The target is a putative phage head-tail adaptor, possibly one domain of it: MDTSRAPSFSVMGIIKKDNGIGGHIEKEEELFKIQGYLDLLTGDETNTNNAFIQESSHILISDYREDISNKNWIIDSKNNRYNIVLVDDPVSMHNHLEIYLKFIGEHNV

The starting binder is an antibody Fv with these heavy and light variable domains: VH: QVQLQQSGPEDVKPGASVKISCKASGYSYSVLPHTWNWVKQSPGKGLEWLAHILLRHLKEYNPSLKSRATLTVDKSSSTVYLELRSLTSEDSSVYYCARASLFGGKKYEIYWGQGTTVTVSS VL: DIVMTQTPSSLPVSLGDQASISCRSSQSLLYSDGNNYLEWYLQKPGQSPKLLIYKASNRASGVPDRFSGSGSGTDFTLKISRVEAEDLGIYYCFQTLSLPPTFGAGTKLELK

The predicted pose of the binder on its target:
């Protein structure tokens, strides 16, 4: 009974590109999209000894993947930006990710 | 294995409210993400999905409930509640809770409660 | 709402027969990830529903291999290669692509 469709999110990162003269520039790009469920963290959930979780406003629950880290950030379908605070693989089971996020605001503001 | 125990049968009058509980017990609840679902089965009729709660508090309701339902969860007791208000005879049914895996890293699993009979009679 | 149409409404069989149950949706159940969000359930008399098939063709844990699901888009089939007594009951298809998710009206598998 899989009664919902996980919304899509842009996973952003920095890509080094050849500048055509022997050097490199850094550019912010969408690396890929993920499907997941974005949820608010409550006071009970942020009341913990983990400083990263204490700083977080939201959690994104997604399928497992290896190529996302706190060097990335998330853009939702409404163009809101979330910085990644912590990417957790619970019990190292490779079942799903718990991605702790800090809401920044609307992208470009 | 996860087991779901629902609250006992309800016999109520039209216009009343009921609050049905579904308690999970078993080994794997706290580690794996899951959904809670409520399903209605009327006598001699099929199944109707009523509502779900994903993870902590992401809730969706069937519009057929006409905003008469409220899902709540008590995480400490692994119990979910369905409150139905302004009951009519059309709400006389068996109500099932079901707990399903959210992500497919493992094989998909679903567990059902035993059902709760609600009888609305004047 | 996506309407789910099951045929037949009743399917009389003898033990050992092959059985085939059809489910048609009013809209495609094929999602952009390549999956069809269609499930099959069996409800035996006096019991809660039990999942047989998810994503149109995957058998749930503990479901015998005599059960198979097939189809894509709007047309789906559940087949039982050799009916056993424990297979009797009401079969439901269920779409999970769209809210509200919706059940078919059911197919009663019963002895002749």
């Amino acid at each position: 009974m899989d009664t919902s469709r996980a919304p899509s999110f842009s996973v952003m990162g920095i890509i080094k590109k050849d500048n055509g003269i022997g050097g490199h520039i850094e550019k912010e790009e969408e690396l890929f999209k993920i499907q997941g469920y974005l949820d608010l963290l409550t006071g009970d959930e942020t009341n913990t000894n983990n400083a990263f979780i204490q700083e977080s406003s939201h959690i994104l629950i997604s399928d497992y993947r290896e190529d996302i880290s706190n060097k990335n950030w998330i853009i939702d379908s409404k163009n809101n930006r979330y910085n990644i605070v912590l990417v957790d693989d619970p019990v190292s089971m490779h079942n799903h990710l718990e991605i702790y996020l800090k809401f920044i605001g609307e992208h470009n503001v | 294995q996860v087991q779901l125990q629902q609250s006992g049968p309800e016999d109520v009058k039209p216009g009343a409210s009921v609050k049905i509980s579904c308690k999970a017990s078993g080994y794997s609840y706290s580690v794996l993400p899951h959904t809670w679902n409520w399903v209605k089965q009327s006598p001699g009729k099929g199944l109707e999905w009523l509502a779900h709660i994903l993870l902590r508090h992401l809730k969706e309701y069937n519009p057929s409930l006409k905003s008469r339902a409220t899902l709540t969860v008590d995480k400490s007791s692994s119990t979910v509640y369905l409150e139905l208000r302004s009951l009519t005879s059309e709400d006389s049914s068996v109500y099932y809770c079901a707990r399903a895996s959210l992500f497919g890293g493992k094989k998909y699993e679903i567990y059902w409660g035993q059902g709760t009979t609600v009888t609305v009679s004047s | 709402d996506i309407v789910m149409t099951q045929t037949p409404s009743s399917l009389p069989v003898s033990l050992g027969d092959q059985a085939s149950i059809s489910c048609r949706s009013s809209q495609s159940l094929l999602y952009s990830d390549g999956n069809n969000y269609l499930e099959w359930y069996l409800q035996k008399p006096g019991q809660s529903p039990k999942l047989l098939i998810y994503k149109a063709s995957n058998r749930a844990s503990g479901v015998p291999d005599r059960f198979s699901g097939s189809g894509s888009g709007t047309d789906f089939t559940l087949k039982i290669s050799r009916v056993e007594a424990e297979d009797l009951g009401i079969y439901y298809c269920f779409q999970t692509l769209s809210l509200p998710p919706t059940f078919g009206a059911g197919t009663k598998l019963e002895l002749k």

Numbering is sequential along each chain, and binder residues are marked heavy or light. The site combines the target's N-terminal stretch, M1 to R5, with a strand surface around Y37, D39 and I61, helical D44 and E45, and a loop bearing N95 and H96. Initially, target M1 sits between the antibody chains, while the heavy loops cover the strands. All structures and binding effects here come from computational prediction, and none was measured in a laboratory.

Does heavy T35L raise binding over the starting design?

Prediction: It does, by a large margin. The CDR-H1 threonine only grazes target M1, whereas leucine lies against D2, T3 and S4. Its longer nonpolar side chain probably fills space beside the N-terminal stretch. Heavy N37 also gains a hydrogen bond to the target's M1 backbone, while heavy Y108 loses its bonds to M1 and D2. This mutant becomes the running best.

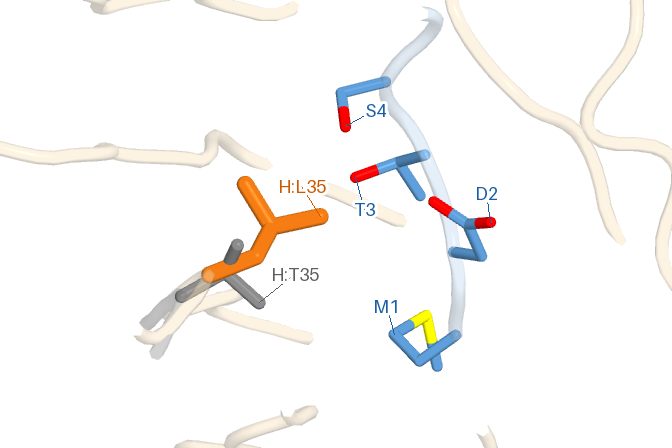
Heavy T35L beside target M1, D2, T3 and S4, with the old side chain gray, the new one orange and target residues blue. These views use one predicted model apiece and draw its polar contacts as dashes; the description keeps to bonds found in a majority of the models.

Are heavy L58W and light L97W together tolerated without loss of affinity?

Prediction: No, affinity is lost. In CDR-H2, heavy W58 keeps leucine's contacts with target Y37 and D39, reaches P7 and hydrogen-bonds to the L38 backbone. Light W97 preserves a backbone bond to target R5. However, heavy W49 and H52 lose packing against target T3 and S4, respectively, so the added bulk may disturb the fit nearby. Neither edit is kept.

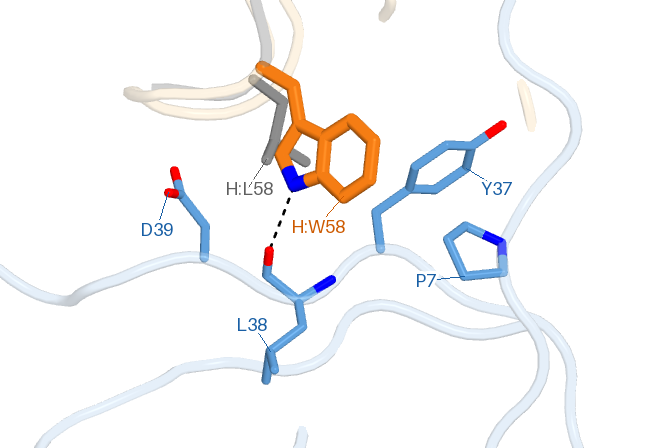
Heavy L58W with target P7, Y37, L38 and D39.

Determine whether the mutant with heavy R56P and light F94W retains, exceeds or falls short of the binding of the running best.

Prediction: It falls short. Heavy R56 forms salt bridges with target D44 and E45 and a backbone hydrogen bond to D39. Proline has neither a charge nor a backbone NH, and makes only marginal contact. Light F94 rests against target M1 and T3, but tryptophan finds no lasting contact, and the binder settles differently. Either edit could be responsible, and both are dropped.

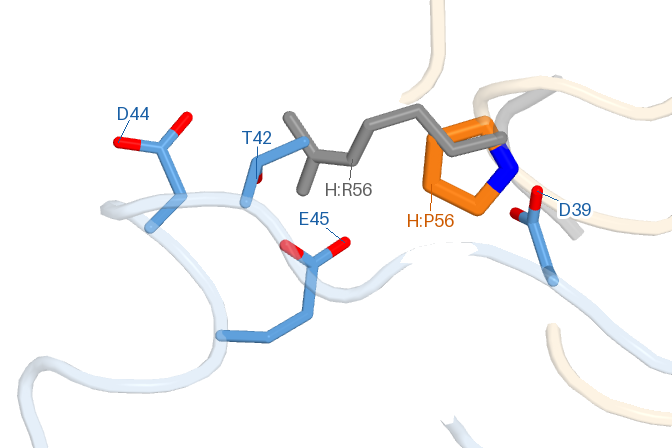
Heavy R56P with target D39, T42, D44 and E45.

Tighter or looser binding after heavy L32I and heavy L35P?

Prediction: Much looser. Heavy residue 32 trades target N95 for H96. Proline at heavy 35 still meets target D2 but gives up T3 and S4, and heavy N37, W49 and H52 also lose interactions with T3. A weakened hold on the N-terminal stretch is a plausible cause, though the pair does not isolate it. The running best stands.

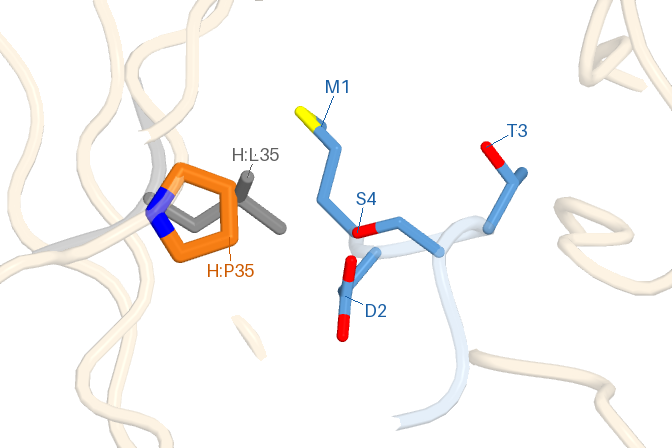
Heavy L35P with target M1, D2, T3 and S4.

Say whether heavy L55I raises binding.

Prediction: It doesn't; binding is about flat. Isoleucine keeps leucine's contacts with target D39 and I61 and adds Y37, while heavy P33 loses touch with I61. This strand surface seems to accept either branched hydrophobic shape. Leucine stays.

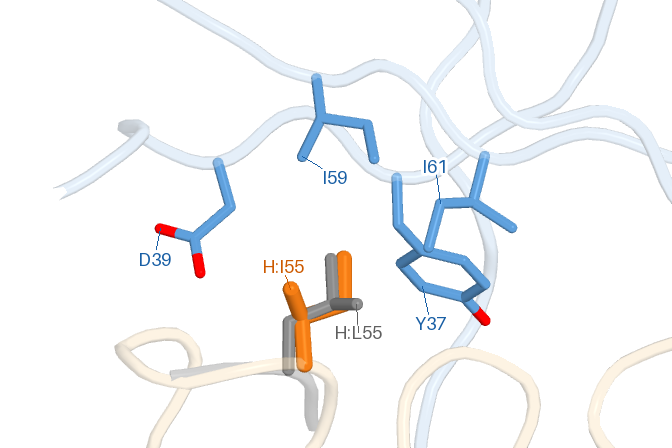
Heavy L55I with target Y37, D39, I59 and I61.

Can the binder take heavy N37E and heavy F103I without losing affinity?

Prediction: No, the loss is large. The mutant cannot be placed reliably on the target, so only the old contacts offer clues. Heavy N37 hydrogen-bonds to target T3 and the M1 backbone, a snug polar setting that may not suit a longer, charged residue. The heavy F103 ring in CDR-H3 spans target Y37, I61, S62, D63 and H96, which isoleucine would struggle to cover. Both edits are discarded.

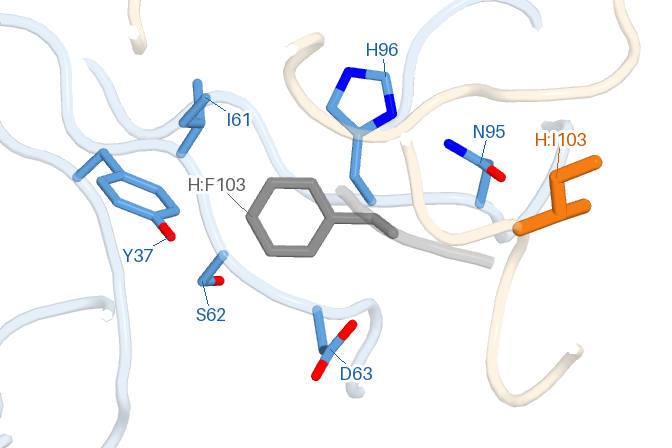
Heavy F103I, with the mutant laid onto the earlier design's pose, beside target Y37, I61, S62, D63, N95 and H96.

With heavy N37D and heavy R56P, does the mutant match, surpass or trail the running best?

Prediction: It trails. Aspartate still touches target M1 but, lacking asparagine's amide donor, loses the hydrogen bonds to M1 and T3. Light E39 and Y41 also lose their bonds to the M1 backbone. Proline again removes the salt bridges to target D44 and E45. With both regions affected, the cost cannot be assigned to one edit, and neither is kept.

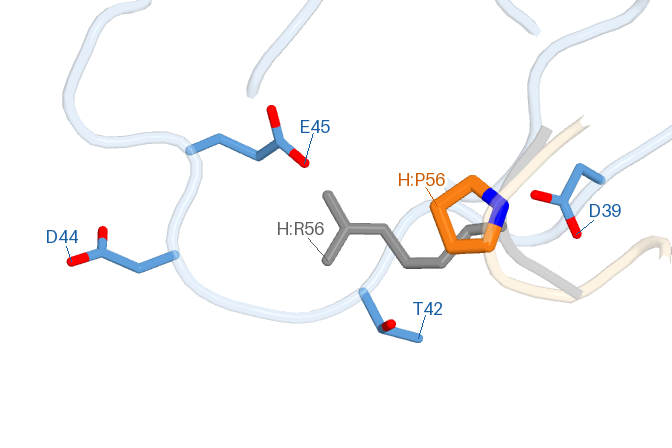
Heavy R56P with target D39, T42, D44 and E45.

Do heavy H57K and light Y37E make binding tighter or looser?

Prediction: Looser. Heavy H57 hydrogen-bonds to target D39 through side chain and backbone and lies against L40, whereas lysine only skims the area. Light Y37 in CDR-L1 rests against target R5, which glutamate scarcely reaches. Both new charges look complementary, yet neither forms a salt bridge, suggesting that the rings fit better. The running best is unchanged.

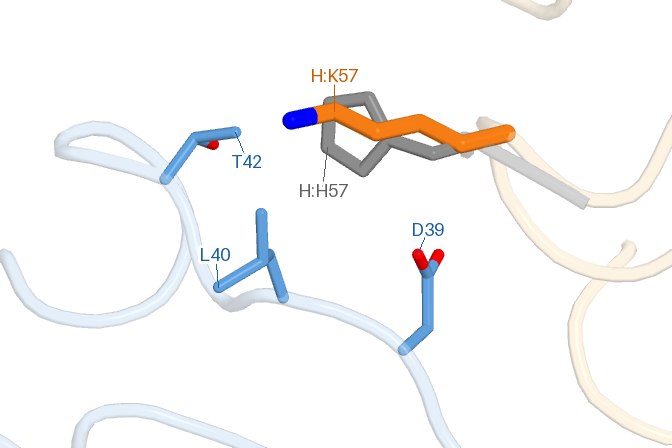
Heavy H57K with target D39, L40 and T42.

Say whether light L97M improves binding.

Prediction: It doesn't; binding stays about level. This CDR-L3 position hydrogen-bonds to target R5 through its backbone, which methionine does as readily as leucine. The side chain appears to contribute little, and the edit is not adopted.

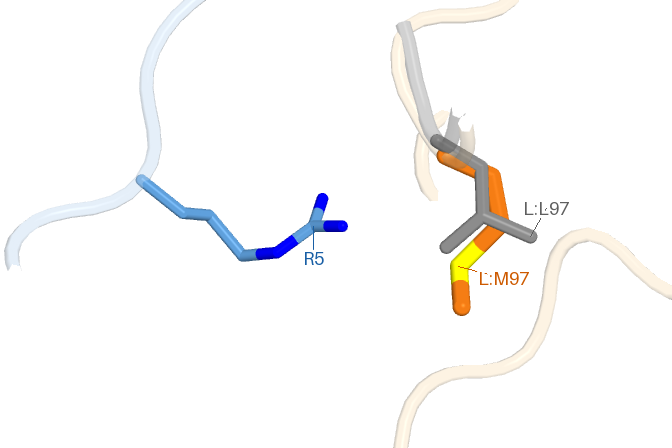
Light L97M with target R5.

Is the combination of heavy A100F and light L97E tolerated without loss of affinity?

Prediction: Yes, and affinity even improves. Alanine in CDR-H3 hardly reaches target M1, while phenylalanine presses against M1 and D2. Light E39 gains contact with M1 too. Light E97 loses the backbone bond to target R5 and forms no salt bridge in its place. Fuller enclosure of the methionine is therefore the likelier explanation, though unproven. Both edits enter the running best.

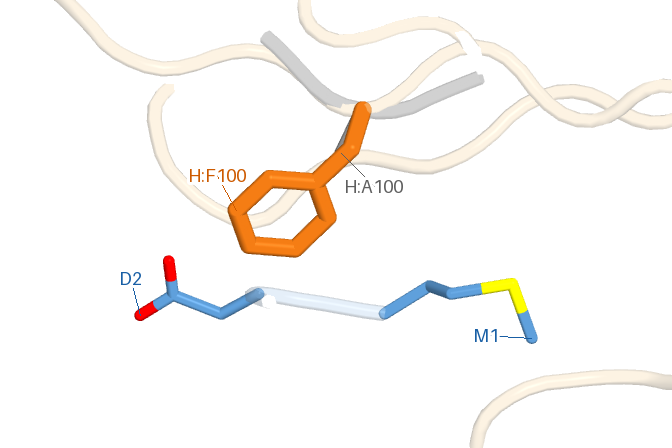
Heavy A100F with target M1 and D2.

Determine whether the mutant with heavy L35P and heavy L102E retains, exceeds or falls short of the running best's binding.

Prediction: It falls far short, and no dependable binding arrangement emerges. The edits remove one leucine that covers target T3 and S4 and another that leans on target Y37. Proline constrains the loop backbone, while glutamate brings charge to a hydrophobic contact, so either could do harm. Both leucines stay.

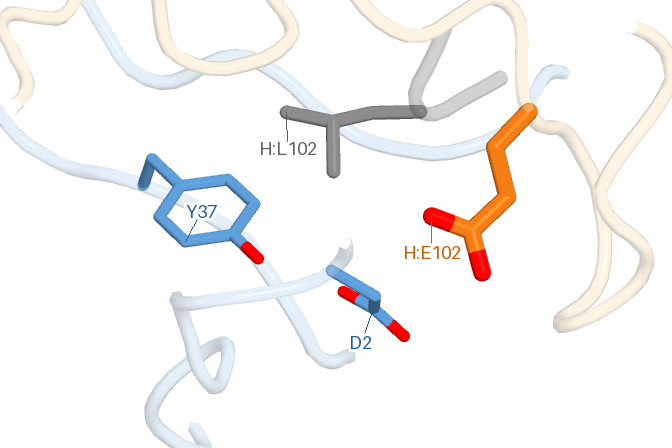
Heavy L102E, with the mutant laid onto the earlier design's pose, beside target D2 and Y37.

Tighter or looser binding after heavy P33V and light K55H?

Prediction: Neither, really. Valine touches target I61 and H96 just as proline does. In CDR-L2, histidine turns lysine's faint contact with target D2 into a hydrogen bond. The binder repositions, bringing heavy Y29 against target M93, N95 and H96 but taking heavy L35 off T3 and S4. Gains and losses may cancel, and the pair is not carried forward.

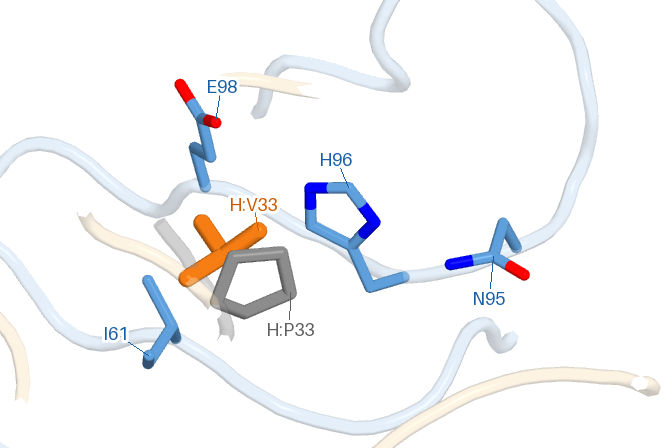
Heavy P33V with target I61, N95, H96 and E98.

Say whether heavy P33V with heavy Y108N raises binding.

Prediction: It does. Valine again holds target I61 and H96, and heavy Y108, already marginal at target D2, becomes an asparagine with no persistent contact. The gains lie elsewhere: heavy Y29 meets target N95 and H96, and heavy R56 meets T42, although heavy K75 loses a salt bridge to E45. Y29 gains contacts in both valine mutants, hinting that replacing proline lets CDR-H1 adjust, but neither edit is isolated. This becomes the running best.

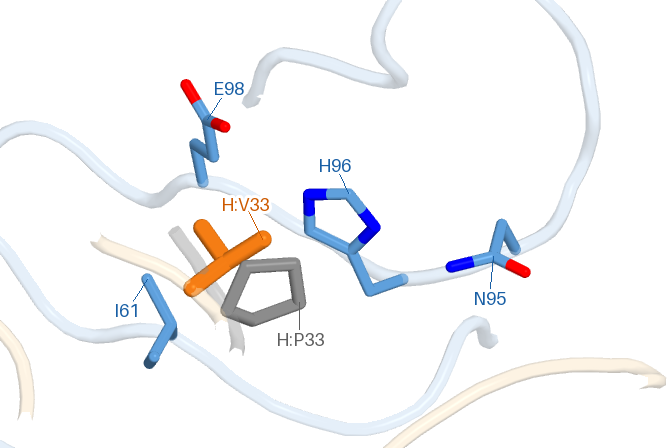
Heavy P33V with target I61, N95, H96 and E98.

Is heavy L35P on its own tolerated without loss of affinity?

Prediction: No, much affinity is lost, and the complex can no longer be modelled with confidence. Leucine covers target D2, T3 and S4, while proline is shorter and may distort CDR-H1. This edit alone could thus account for the large losses in the earlier pairs containing it. Leucine is retained.

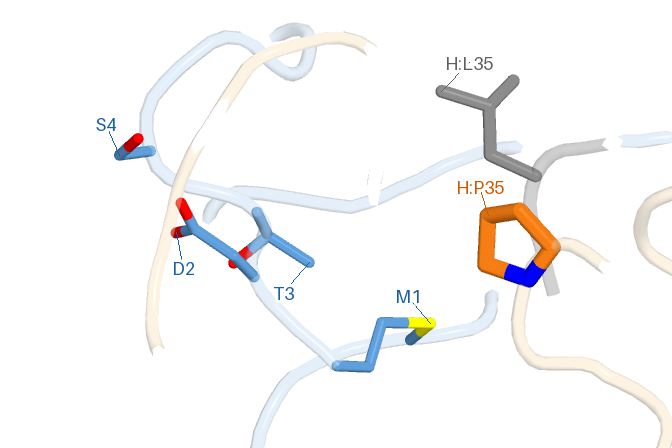
Heavy L35P with target M1, D2, T3 and S4.

Does the mutant with heavy V33S and heavy F100M hold, exceed or fall below the binding of the running best?

Prediction: It falls below. Small, polar serine keeps target H96 but loses the hydrophobic I61. Methionine only brushes target M1, where phenylalanine covers M1 and D2. Both edits thin the nonpolar packing, which probably explains the decline, and neither is kept.

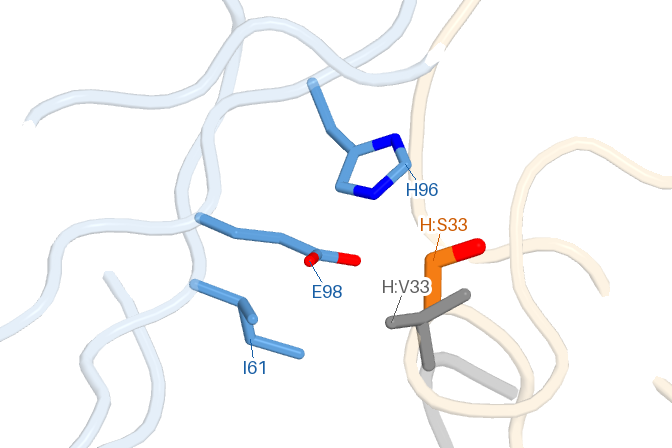
Heavy V33S with target I61, H96 and E98.

Is binding tighter or looser with heavy Y29H and heavy L55I?

Prediction: Looser. Tyrosine spreads over target P90, N95 and H96, while the smaller histidine meets only V91. Isoleucine preserves leucine's contacts with target Y37, D39 and I61, though heavy V33 loses I61. Since L55I alone was about neutral in an earlier background, Y29H is the likelier cause. The running best stands.

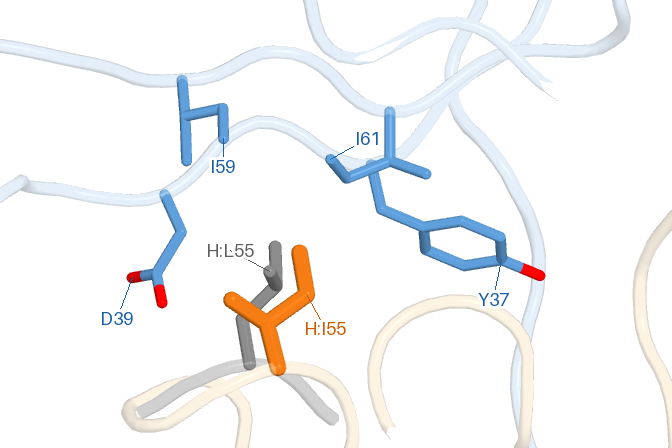
Heavy L55I with target Y37, D39, I59 and I61.

The best design overall carries heavy P33V, T35L, A100F and Y108N with light L97E, and is predicted to bind far better than the start, with a confidently modelled interface: VH: QVQLQQSGPEDVKPGASVKISCKASGYSYSVLVHLWNWVKQSPGKGLEWLAHILLRHLKEYNPSLKSRATLTVDKSSSTVYLELRSLTSEDSSVYYCARFSLFGGKKNEIYWGQGTTVTVSS VL: DIVMTQTPSSLPVSLGDQASISCRSSQSLLYSDGNNYLEWYLQKPGQSPKLLIYKASNRASGVPDRFSGSGSGTDFTLKISRVEAEDLGIYYCFQTESLPPTFGAGTKLELK

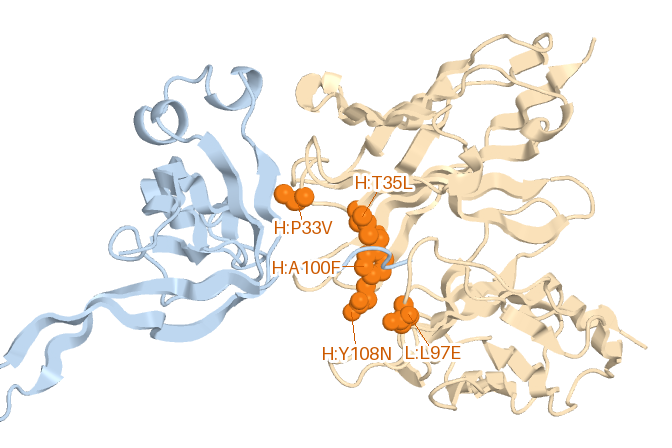
The whole final complex, with the target pale blue, the binder pale orange and side chains that differ from the start as orange spheres.

The predictions favor a binder that encloses the target's N-terminal stretch. The clearest preference is for leucine at heavy 35, along target D2 to S4. Evidence from paired edits also supports phenylalanine at heavy 100 over target M1 and a neutral amide at heavy 37, whose hydrogen bonds join those of heavy H52 and light E39, Y41 and T96.

Across target Y37, I61 and H96, the favored side chains are nonpolar or aromatic: heavy Y29, V33, L102 and F103, with leucine or isoleucine at heavy 55. The acidic patch appears to suit heavy R56 at target D44 and E45 and heavy H57 at D39, while light Y37 supplies a ring for target R5. Light 97 seems comparatively permissive.

Above all, the predictions argue against proline at heavy 35. More tentatively, they disfavor proline at heavy 56, acids at heavy 37, tryptophan at heavy 58 or light 94, and trading a well-seated ring for a smaller side chain or a charge that only looks complementary.